# Side-chain chemistry of a minibinder for an invasion associated locus B family protein

The site on this target, an invasion associated locus B family protein from Paracoccaceae, posed a problem of mixed chemistry. Its strands and loops placed valines, leucines and prolines among polar side chains and a glutamate. A binder had to cover nonpolar surface while compensating any polar groups that it cut off from water.

Target sequence: MTLRFALLPGLATAALLAASSAMAQDSGSAAPAQTPAPAQSQPAAPQPFVAATHGSWQIICPPEEANGPTGACEMYQLLNDAQGSPTAEISIAALPLGAEFSAGASVTTPLETFLPAGLAWYIGDRPADEQIRVEPFRVCSVVGCLVRMGLSADEVDAMKAGSNATLLMRPFVAVDQEVSLTVSLSGFTAAYEDLQTRLSNAAAAQRSQNN

Starting binder, a helical protein of 73 residues: SDAEFRAILSRVKSTDDDDELEAAFDELIAAFRANPDPSQLQRAVTALRKKAKSEEVQMLYRQLRRAARELFQ

Predicted structure:
């Protein structure tokens, strides 16, 4: 698969211009309708890449990582519903020492999620309902609805020790139906430690430049 | 056109073959460049996500999702 760079937003902006030219509907006037040339690719901007895979987790890094440690890589998993259909996504970033949380997580659910119920989650076996954490949705875009949450050191440790976590959401058309999304924790420890190493290397590189 | 977009989406929904999904992805990109539409792009993202079981198709899906997010956030 070789065409990652052809998807750049700048190229889509150029496609908007080319689409406008094509959609200007050159009529069959006496001058030949100007057939739009195929949209010329702008040089593709670099794309994020998979830097490593640890069990069920992929380390996704910004393109700048190819030139040295950035500290901006995240561990990523596409999440299936109970029928095995890919439905939602989670990305987790390790946070620097001294931060309020040990990790930051971003979950994207499909559009048409019932937002007032929030995103519920737990690690391992389902606890009593009043002990289940619920996080509010922050924003929806064309790609889905976003939750961001901080993970404490204890929660990261529980994820390192566990086999699964579970996210719970509700579809808008069936708010009484809970959709369960399984997060595999296979490879979680290795992926999280990989992110911590990248953070440490980025910090060390920055200290060298400051000296 | 809308008819072209619907035909491509129908092919995405009807196949599990990675080569056909890659071809449909290329056609989605070309169609989106010709006529950017947030609603059509959202439907393409949703359809391709449901097919993203192999690592190859997951890479295509993430590319499409990133492009969609960058254009219409």
């Amino acid at each position: 698969m070789t065409l990652r760079f052809a998807l750049l937003p700048g190229l889509a902006t150029a496609a908007l211009l080319a689409a406008s030219s094509a959609m200007a509907q050159d009529s069959g006037s006496a001058a030949p309708a100007q057939t739009p040339a195929p949209a010329q690719s702008q040089p593709a901007a670099p794309q994020p890449f998979v830097a490593a895979t640890h069990g069920s987790w992929q380390i996704i890094c910004p393109p700048e990582e190819a030139n040295g440690p950035t500290g901006a890589c995240e561990m990523y998993q596409l999440l299936n519903d109970a029928q095995g259909s890919p439905t939602a996504e989670i990305s987790i970033a390790a946070l620097p020492l001294g931060a309020e949380f040990s990790a930051g997580a971003s979950v994207t659910t499909p559009l048409e999620t019932f937002l007032p119920a929030g995103l519920a989650w737990y690690i391992g076996d389902r606890p009593a309902d009043e002990q289940i954490r619920v996080e509010p949705f922050r924003v929806c875009s064309v790609v889905g609805c976003l939750v961001r949450m901080g993970l404490s050191a204890d929660e990261v440790d529980a994820m390192k020790a566990g086999s699964n976590a579970t996210l719970l959401m509700r579809p808008f058309v069936a708010v009484d139906q809970e959709v369960s999304l399984t997060v595999s924790l296979s490879g979680f420890t290795a992926a999280y430690e990989d992110l911590q190493t990248r953070l440490s290397n980025a910090a060390a590189a920055q200290r060298s430049q400051n000296n | 056109s809308d008819a072209e977009f619907r035909a491509i989406l129908s092919r995405v929904k009807s196949t599990d073959d990675d080569d056909e999904l890659e071809a449909a992805f290329d056609e989605l990109i070309a169609a989106f460049r010709a006529n950017p539409d947030p609603s059509q792009l959202q439907r393409a993202v949703t359809a391709l996500r449901k097919k993203a079981k192999s690592e190859e198709v997951q890479m295509l899906y993430r590319q499409l999702r990133r492009a969609a997010r960058e254009l219409f956030q």

All structures were computed, and every binding outcome was a prediction drawn from a modelled interface, not a measurement. Each variant carried changes to the binder and was compared with the baseline, the best design up to that point.

Variant 1. The change p.Phe72Leu likely made a much looser binder than the baseline. Phe72, near the end of helix 4, had rested against target Val142, whereas the leucine variant could not be placed reliably. This particular pose may have depended on the broad aromatic ring.

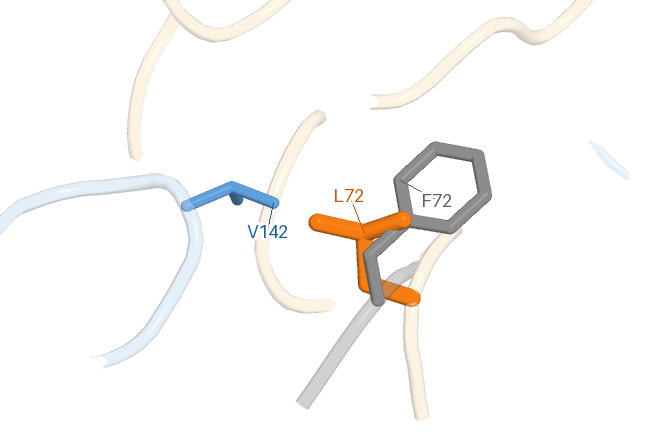
Close-up of p.Phe72Leu laid onto the earlier pose, with the old side chain gray, the new one orange and target Val142 blue. Dashes in these pictures mark polar contacts in a single prediction; the text follows the consensus of the predictions, so the two can differ.

Variant 2. With p.Leu60Asn, predicted binding deteriorated sharply. Leu60 in helix 4 had made no lasting target contact, so lost contacts did not explain why the pose became uncertain. Asparagine, polar and a poor helix former, may have unsettled the binder's own fold.

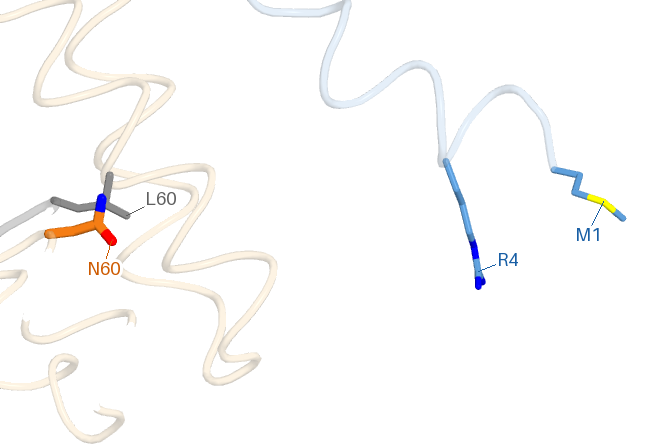
The change p.Leu60Asn, with target Met1 and Arg4.

Variant 3. Following p.Arg65His, the binder was expected to hold the target far less tightly. Arg65 in helix 4 had lain against target Glu89 and Val143, forming a salt bridge with the glutamate. Histidine gave no dependable pose, plausibly because it is shorter and mostly uncharged at neutral pH.

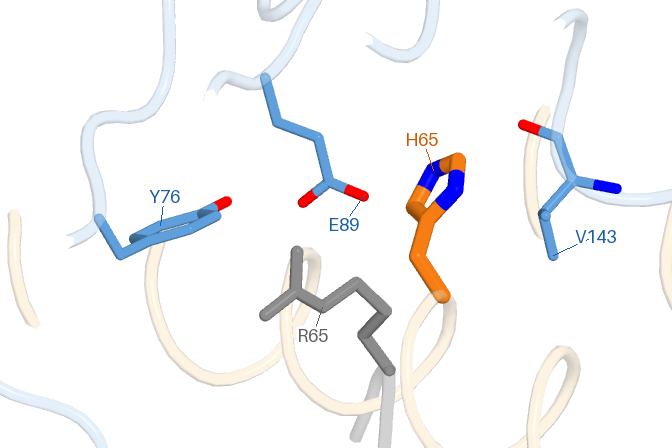
The change p.Arg65His, with target Tyr76, Glu89 and Val143.

Variant 4. In silico, p.Gln42Met greatly lowered affinity. Gln42 in helix 3 had touched the target loop residues Leu111 and Val142, but methionine left the binder's placement unresolved. Despite those nonpolar neighbours, a long, greasy side chain apparently fitted poorly.

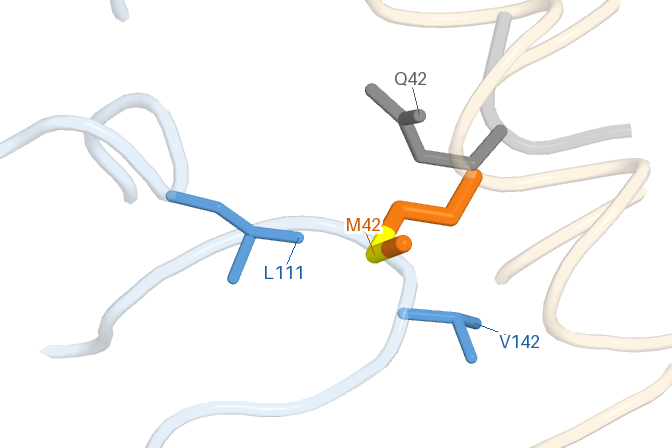
The change p.Gln42Met, with target Leu111 and Val142.

Variant 5. Following p.Arg33Ile, the modelled binder bound about as strongly as before. This helix 2 position traded target Leu11 for Leu7, while binder Phe25 and Leu60 reached target Arg4, and binder Ile29 met target Leu8. Extra contacts near the target's N terminus brought no evident benefit, and the starting design remained the baseline.

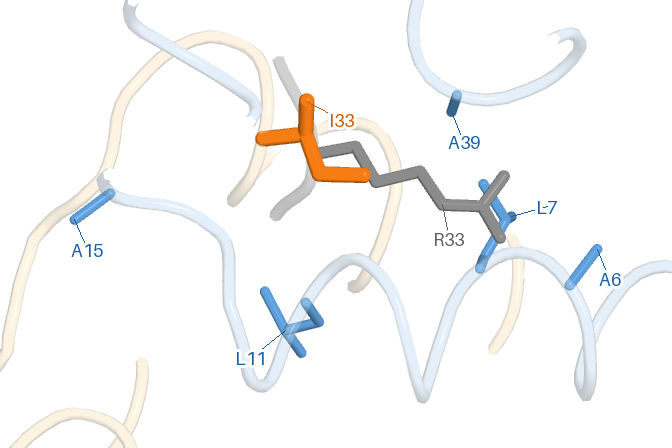
The change p.Arg33Ile, with target residues including Leu7 and Leu11.

Variant 6. By my reading of the prediction, p.Gln42Ala was a gain for binding. Alanine kept the contact with target Val142 but gave up Leu111, and the pose shifted. Together with the methionine result, this suggested that a small side chain let helix 3 settle more comfortably. This variant became the baseline.

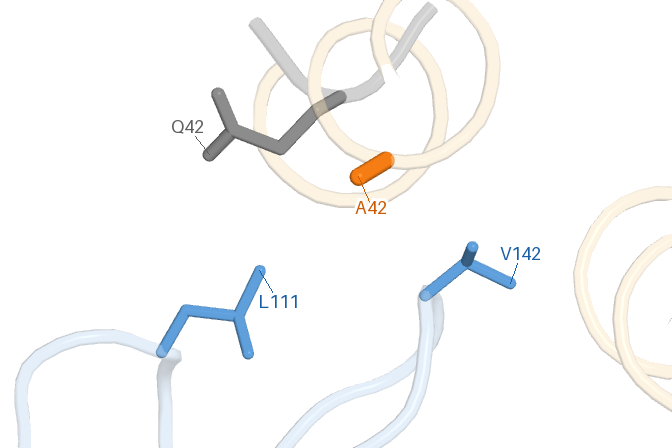
The change p.Gln42Ala, with target Leu111 and Val142.

Variant 7. Together, p.Arg65Tyr and p.Arg69Ile likely made the binder far looser. Both helix 4 arginines had touched target Val143, and Arg65 had paired with target Glu89. No credible pose remained. Removing the salt bridge was a plausible cause, although this variant alone could not separate the changes.

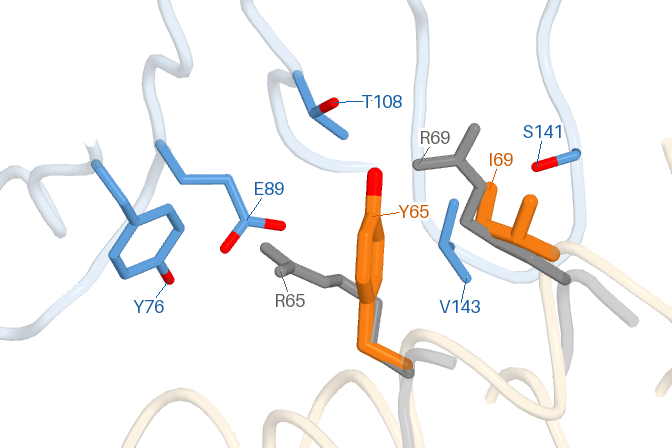
The changes p.Arg65Tyr and p.Arg69Ile laid onto the earlier pose, with target residues including Glu89 and Val143.

Variant 8. For p.Gln63Leu, computed binding deteriorated steeply. Gln63 in helix 4 had met target Phe5 and Gln47, while leucine produced no well-defined complex. The position may have preferred a polar amide, which can stay hydrated while touching its neighbours.

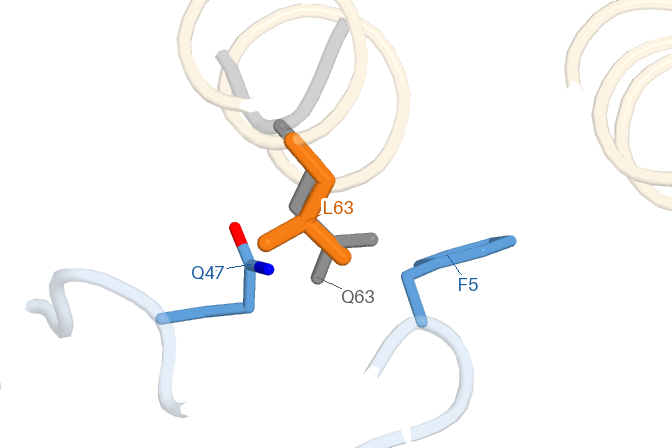
The change p.Gln63Leu laid onto the earlier pose, with target Phe5 and Gln47.

Variant 9. After p.Gln58Tyr and p.Gln63Val, the binder was predicted to bind much less tightly. In helix 4, binder Gln58 had only grazed target Gln58 and Leu78, while binder Gln63 had contacted target Phe5 and Gln47. The new pose was unreliable. The bulky ring, valine's poor fit to helices, or both could have been responsible.

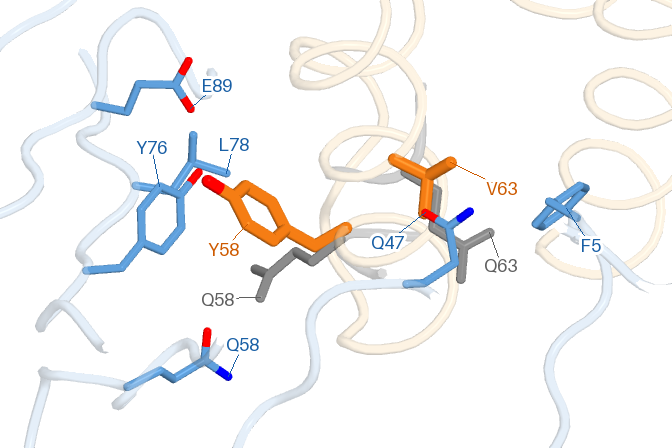
The changes p.Gln58Tyr and p.Gln63Val laid onto the earlier pose, with target residues including Phe5, Gln47, Gln58 and Leu78.

Variant 10. In silico, combining p.Glu22Arg with p.Ala42Leu cut affinity severely. Glu22 in helix 2 had formed a salt bridge with target Arg4, and binder Ala42 had sat against target Val142. The variant found no convincing placement. Charge repulsion and crowding were both reasonable explanations, but neither was isolated.

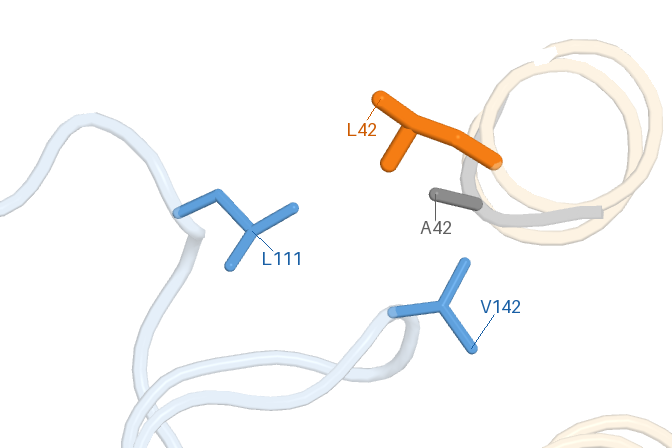
The change p.Ala42Leu, with target Leu111 and Val142.

Variant 11. Following p.Arg49Val, the binder bound far more weakly in the model. Arg49 in helix 3 had stretched along target Pro86 and Thr87 and hydrogen-bonded to the backbone of target Val143. Valine has neither that reach nor a side-chain donor, which probably explained the lack of a trustworthy pose.

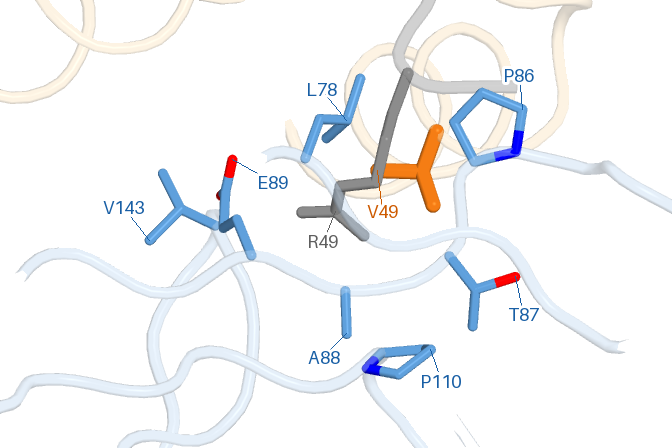
The change p.Arg49Val laid onto the earlier pose, with target residues including Pro86, Thr87 and Val143.

Variant 12. I read p.Lys50Ile as a predicted loss for binding. Lys50 in helix 3 had brushed target Ser85 and Pro86, and isoleucine skimmed only Pro86. The pose moved, bringing binder Ala67 against target Leu8. These modest contact differences did not clearly explain the loss.

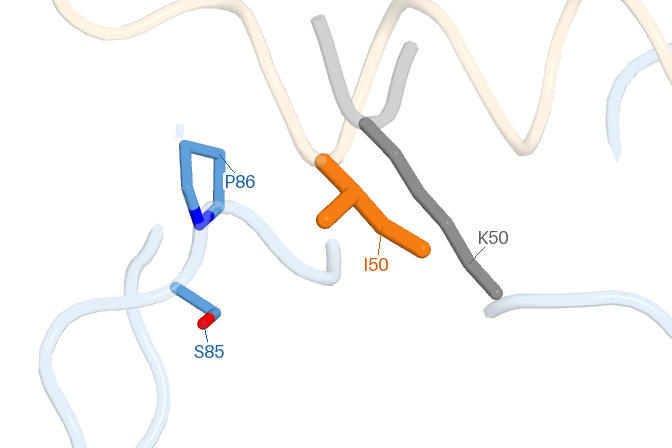
The change p.Lys50Ile, with target Ser85 and Pro86.

Variant 13. Alone, p.Arg65Tyr likely made the binder looser. Tyrosine still lay against target Glu89 and Val143, but exchanged the salt bridge for a hydrogen bond to target Thr108. As the pose shifted, binder Arg49 paired with Glu89, and binder Arg66 replaced Arg62 against target Ile60. This apparently compensated only partly for the missing charge. The larger loss in variant 7 implied that p.Arg69Ile had added harm there.

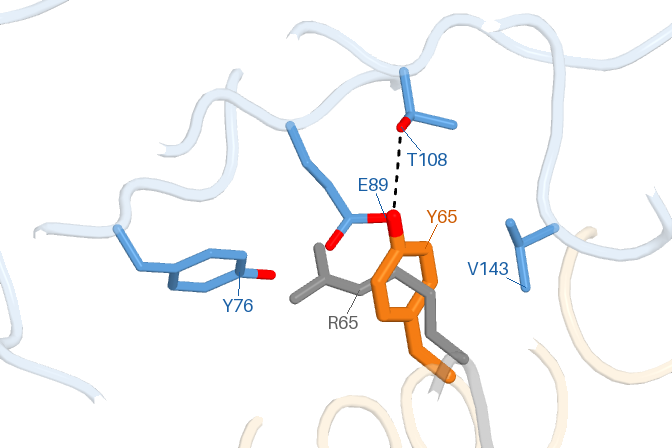
The change p.Arg65Tyr, with target Tyr76, Glu89, Thr108 and Val143.

Variant 14. With p.Ala42Tyr, modelled binding deteriorated greatly. Alanine had fitted against target Val142, whereas tyrosine left no reliable arrangement, again suggesting little room here. The baseline still carried only p.Gln42Ala.

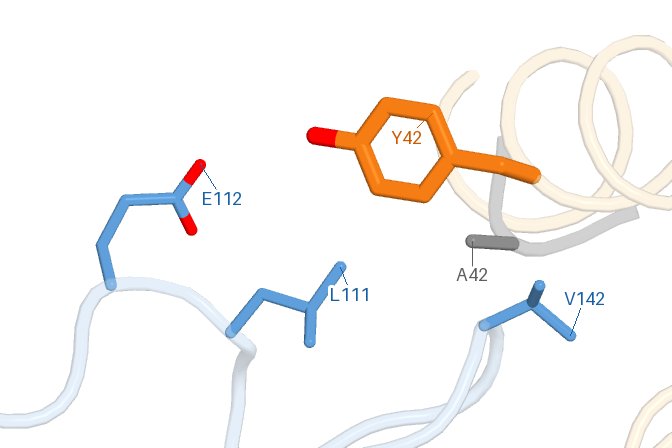
The change p.Ala42Tyr, with target Leu111, Glu112 and Val142.

Variant 15. Following p.Arg65Lys, the binder was expected to bind more tightly. Lysine preserved the salt bridge to target Glu89 and the contact with Val143. In a shifted pose, binder Arg49 moved its hydrogen bond from the backbone of target Val143 to that of Pro86, and also reached target Pro110. A more compact cation may have allowed better seating without sacrificing the charge pair. The change was carried forward.

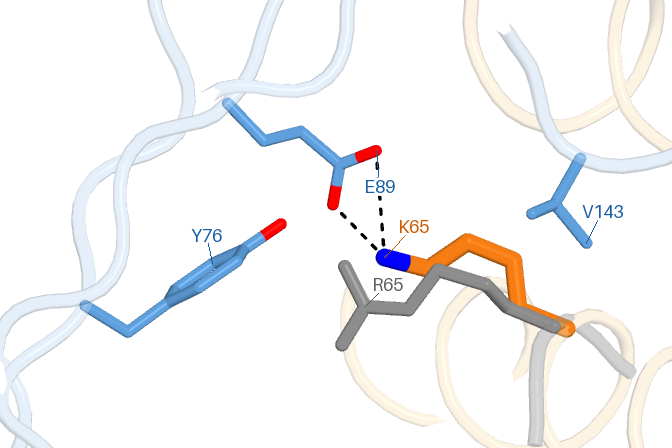
The change p.Arg65Lys, with target Tyr76, Glu89 and Val143.

Variant 16. In silico, p.Gln58Lys lowered affinity by a wide margin. Binder Gln58 had leaned on target Leu78, and with lysine the complex became uncertain. Placing a charge against that nonpolar strand residue may have carried a high cost in lost hydration.

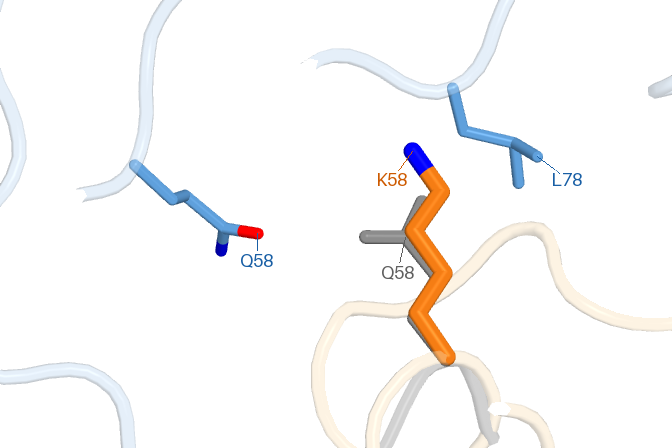
The change p.Gln58Lys laid onto the earlier pose, with target Gln58 and Leu78.

Variant 17. After p.Arg62Ile, the modelled binder bound more strongly. Arg62 in helix 4 had hydrogen-bonded to target Gln58 and touched Tyr76, whereas isoleucine nestled among target Pro48, Ile60 and Tyr76. The pose adjusted: binder Gln58 took over the hydrogen bond and also met Tyr76, while binder Met59 reached target Phe49. A branched hydrocarbon seemed to suit this largely nonpolar patch, and Ile62 joined the baseline.

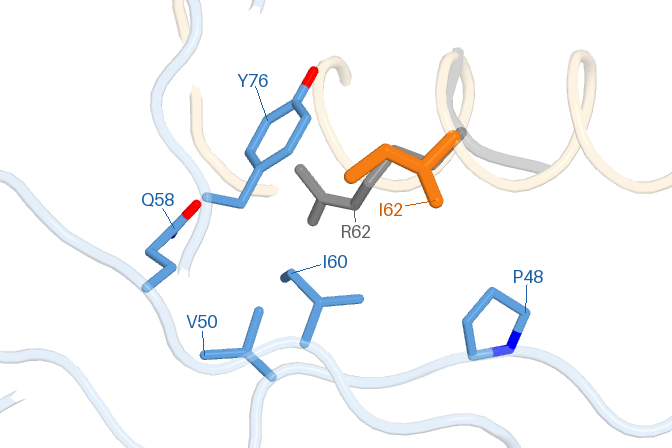
The change p.Arg62Ile, with target Pro48, Val50, Gln58, Ile60 and Tyr76.

Variant 18. As I saw it, p.Arg69Leu with p.Phe72Thr was a predicted gain for binding. In this baseline, unlike the start, neither Arg69 nor Phe72 had a persistent target contact. Leu69 now met target Val143 and Thr72 met target Val142, although binder Leu41 left Val142 and binder Arg49 lost its hydrogen bond to the target Pro86 backbone. The smaller pair may have fitted the valine loop better, but neither change could be credited alone. Both were kept.

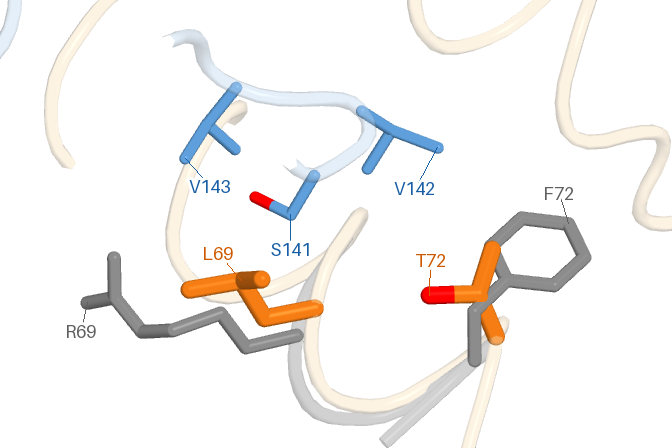
The changes p.Arg69Leu and p.Phe72Thr, with target Ser141, Val142 and Val143.

Variant 18 was the best design overall and was predicted to bind far better than the start. It carried p.Gln42Ala, p.Arg62Ile, p.Arg65Lys, p.Arg69Leu and p.Phe72Thr.

Final sequence: SDAEFRAILSRVKSTDDDDELEAAFDELIAAFRANPDPSQLARAVTALRKKAKSEEVQMLYIQLKRAALELTQ

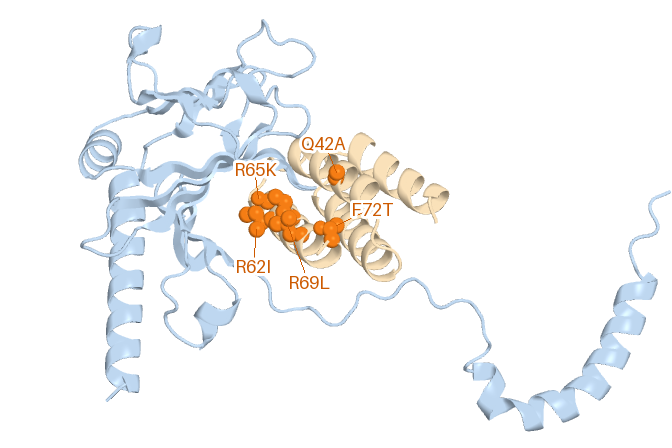
The whole final complex, with the target pale blue, the binder pale orange and side chains that differ from the start as orange spheres.

For this target, the predictions favored an interface carried by binder helices 3 and 4. On helix 3, they preferred a small residue at position 42 beside target Val142, and a long hydrogen-bond donor at 49, where arginine finally engaged the backbone of target Thr87. On helix 4, they favored a flexible cation at 65, best of all lysine, facing target Glu89, which also accepted a hydrogen bond from the unvaried binder Tyr61. They also favored a branched hydrophobe at 62 against target Tyr76, neutral glutamines at 58 and 63, and Leu69 paired with Thr72 over the target's adjacent valines.

The predictions argued against bulk at binder position 42, a short side chain at 49, isoleucine at 50, positive charge at 58, leucine at 63 and loss of charge at 65. They also favored keeping Leu60 over asparagine, even though that position lay outside the final interface.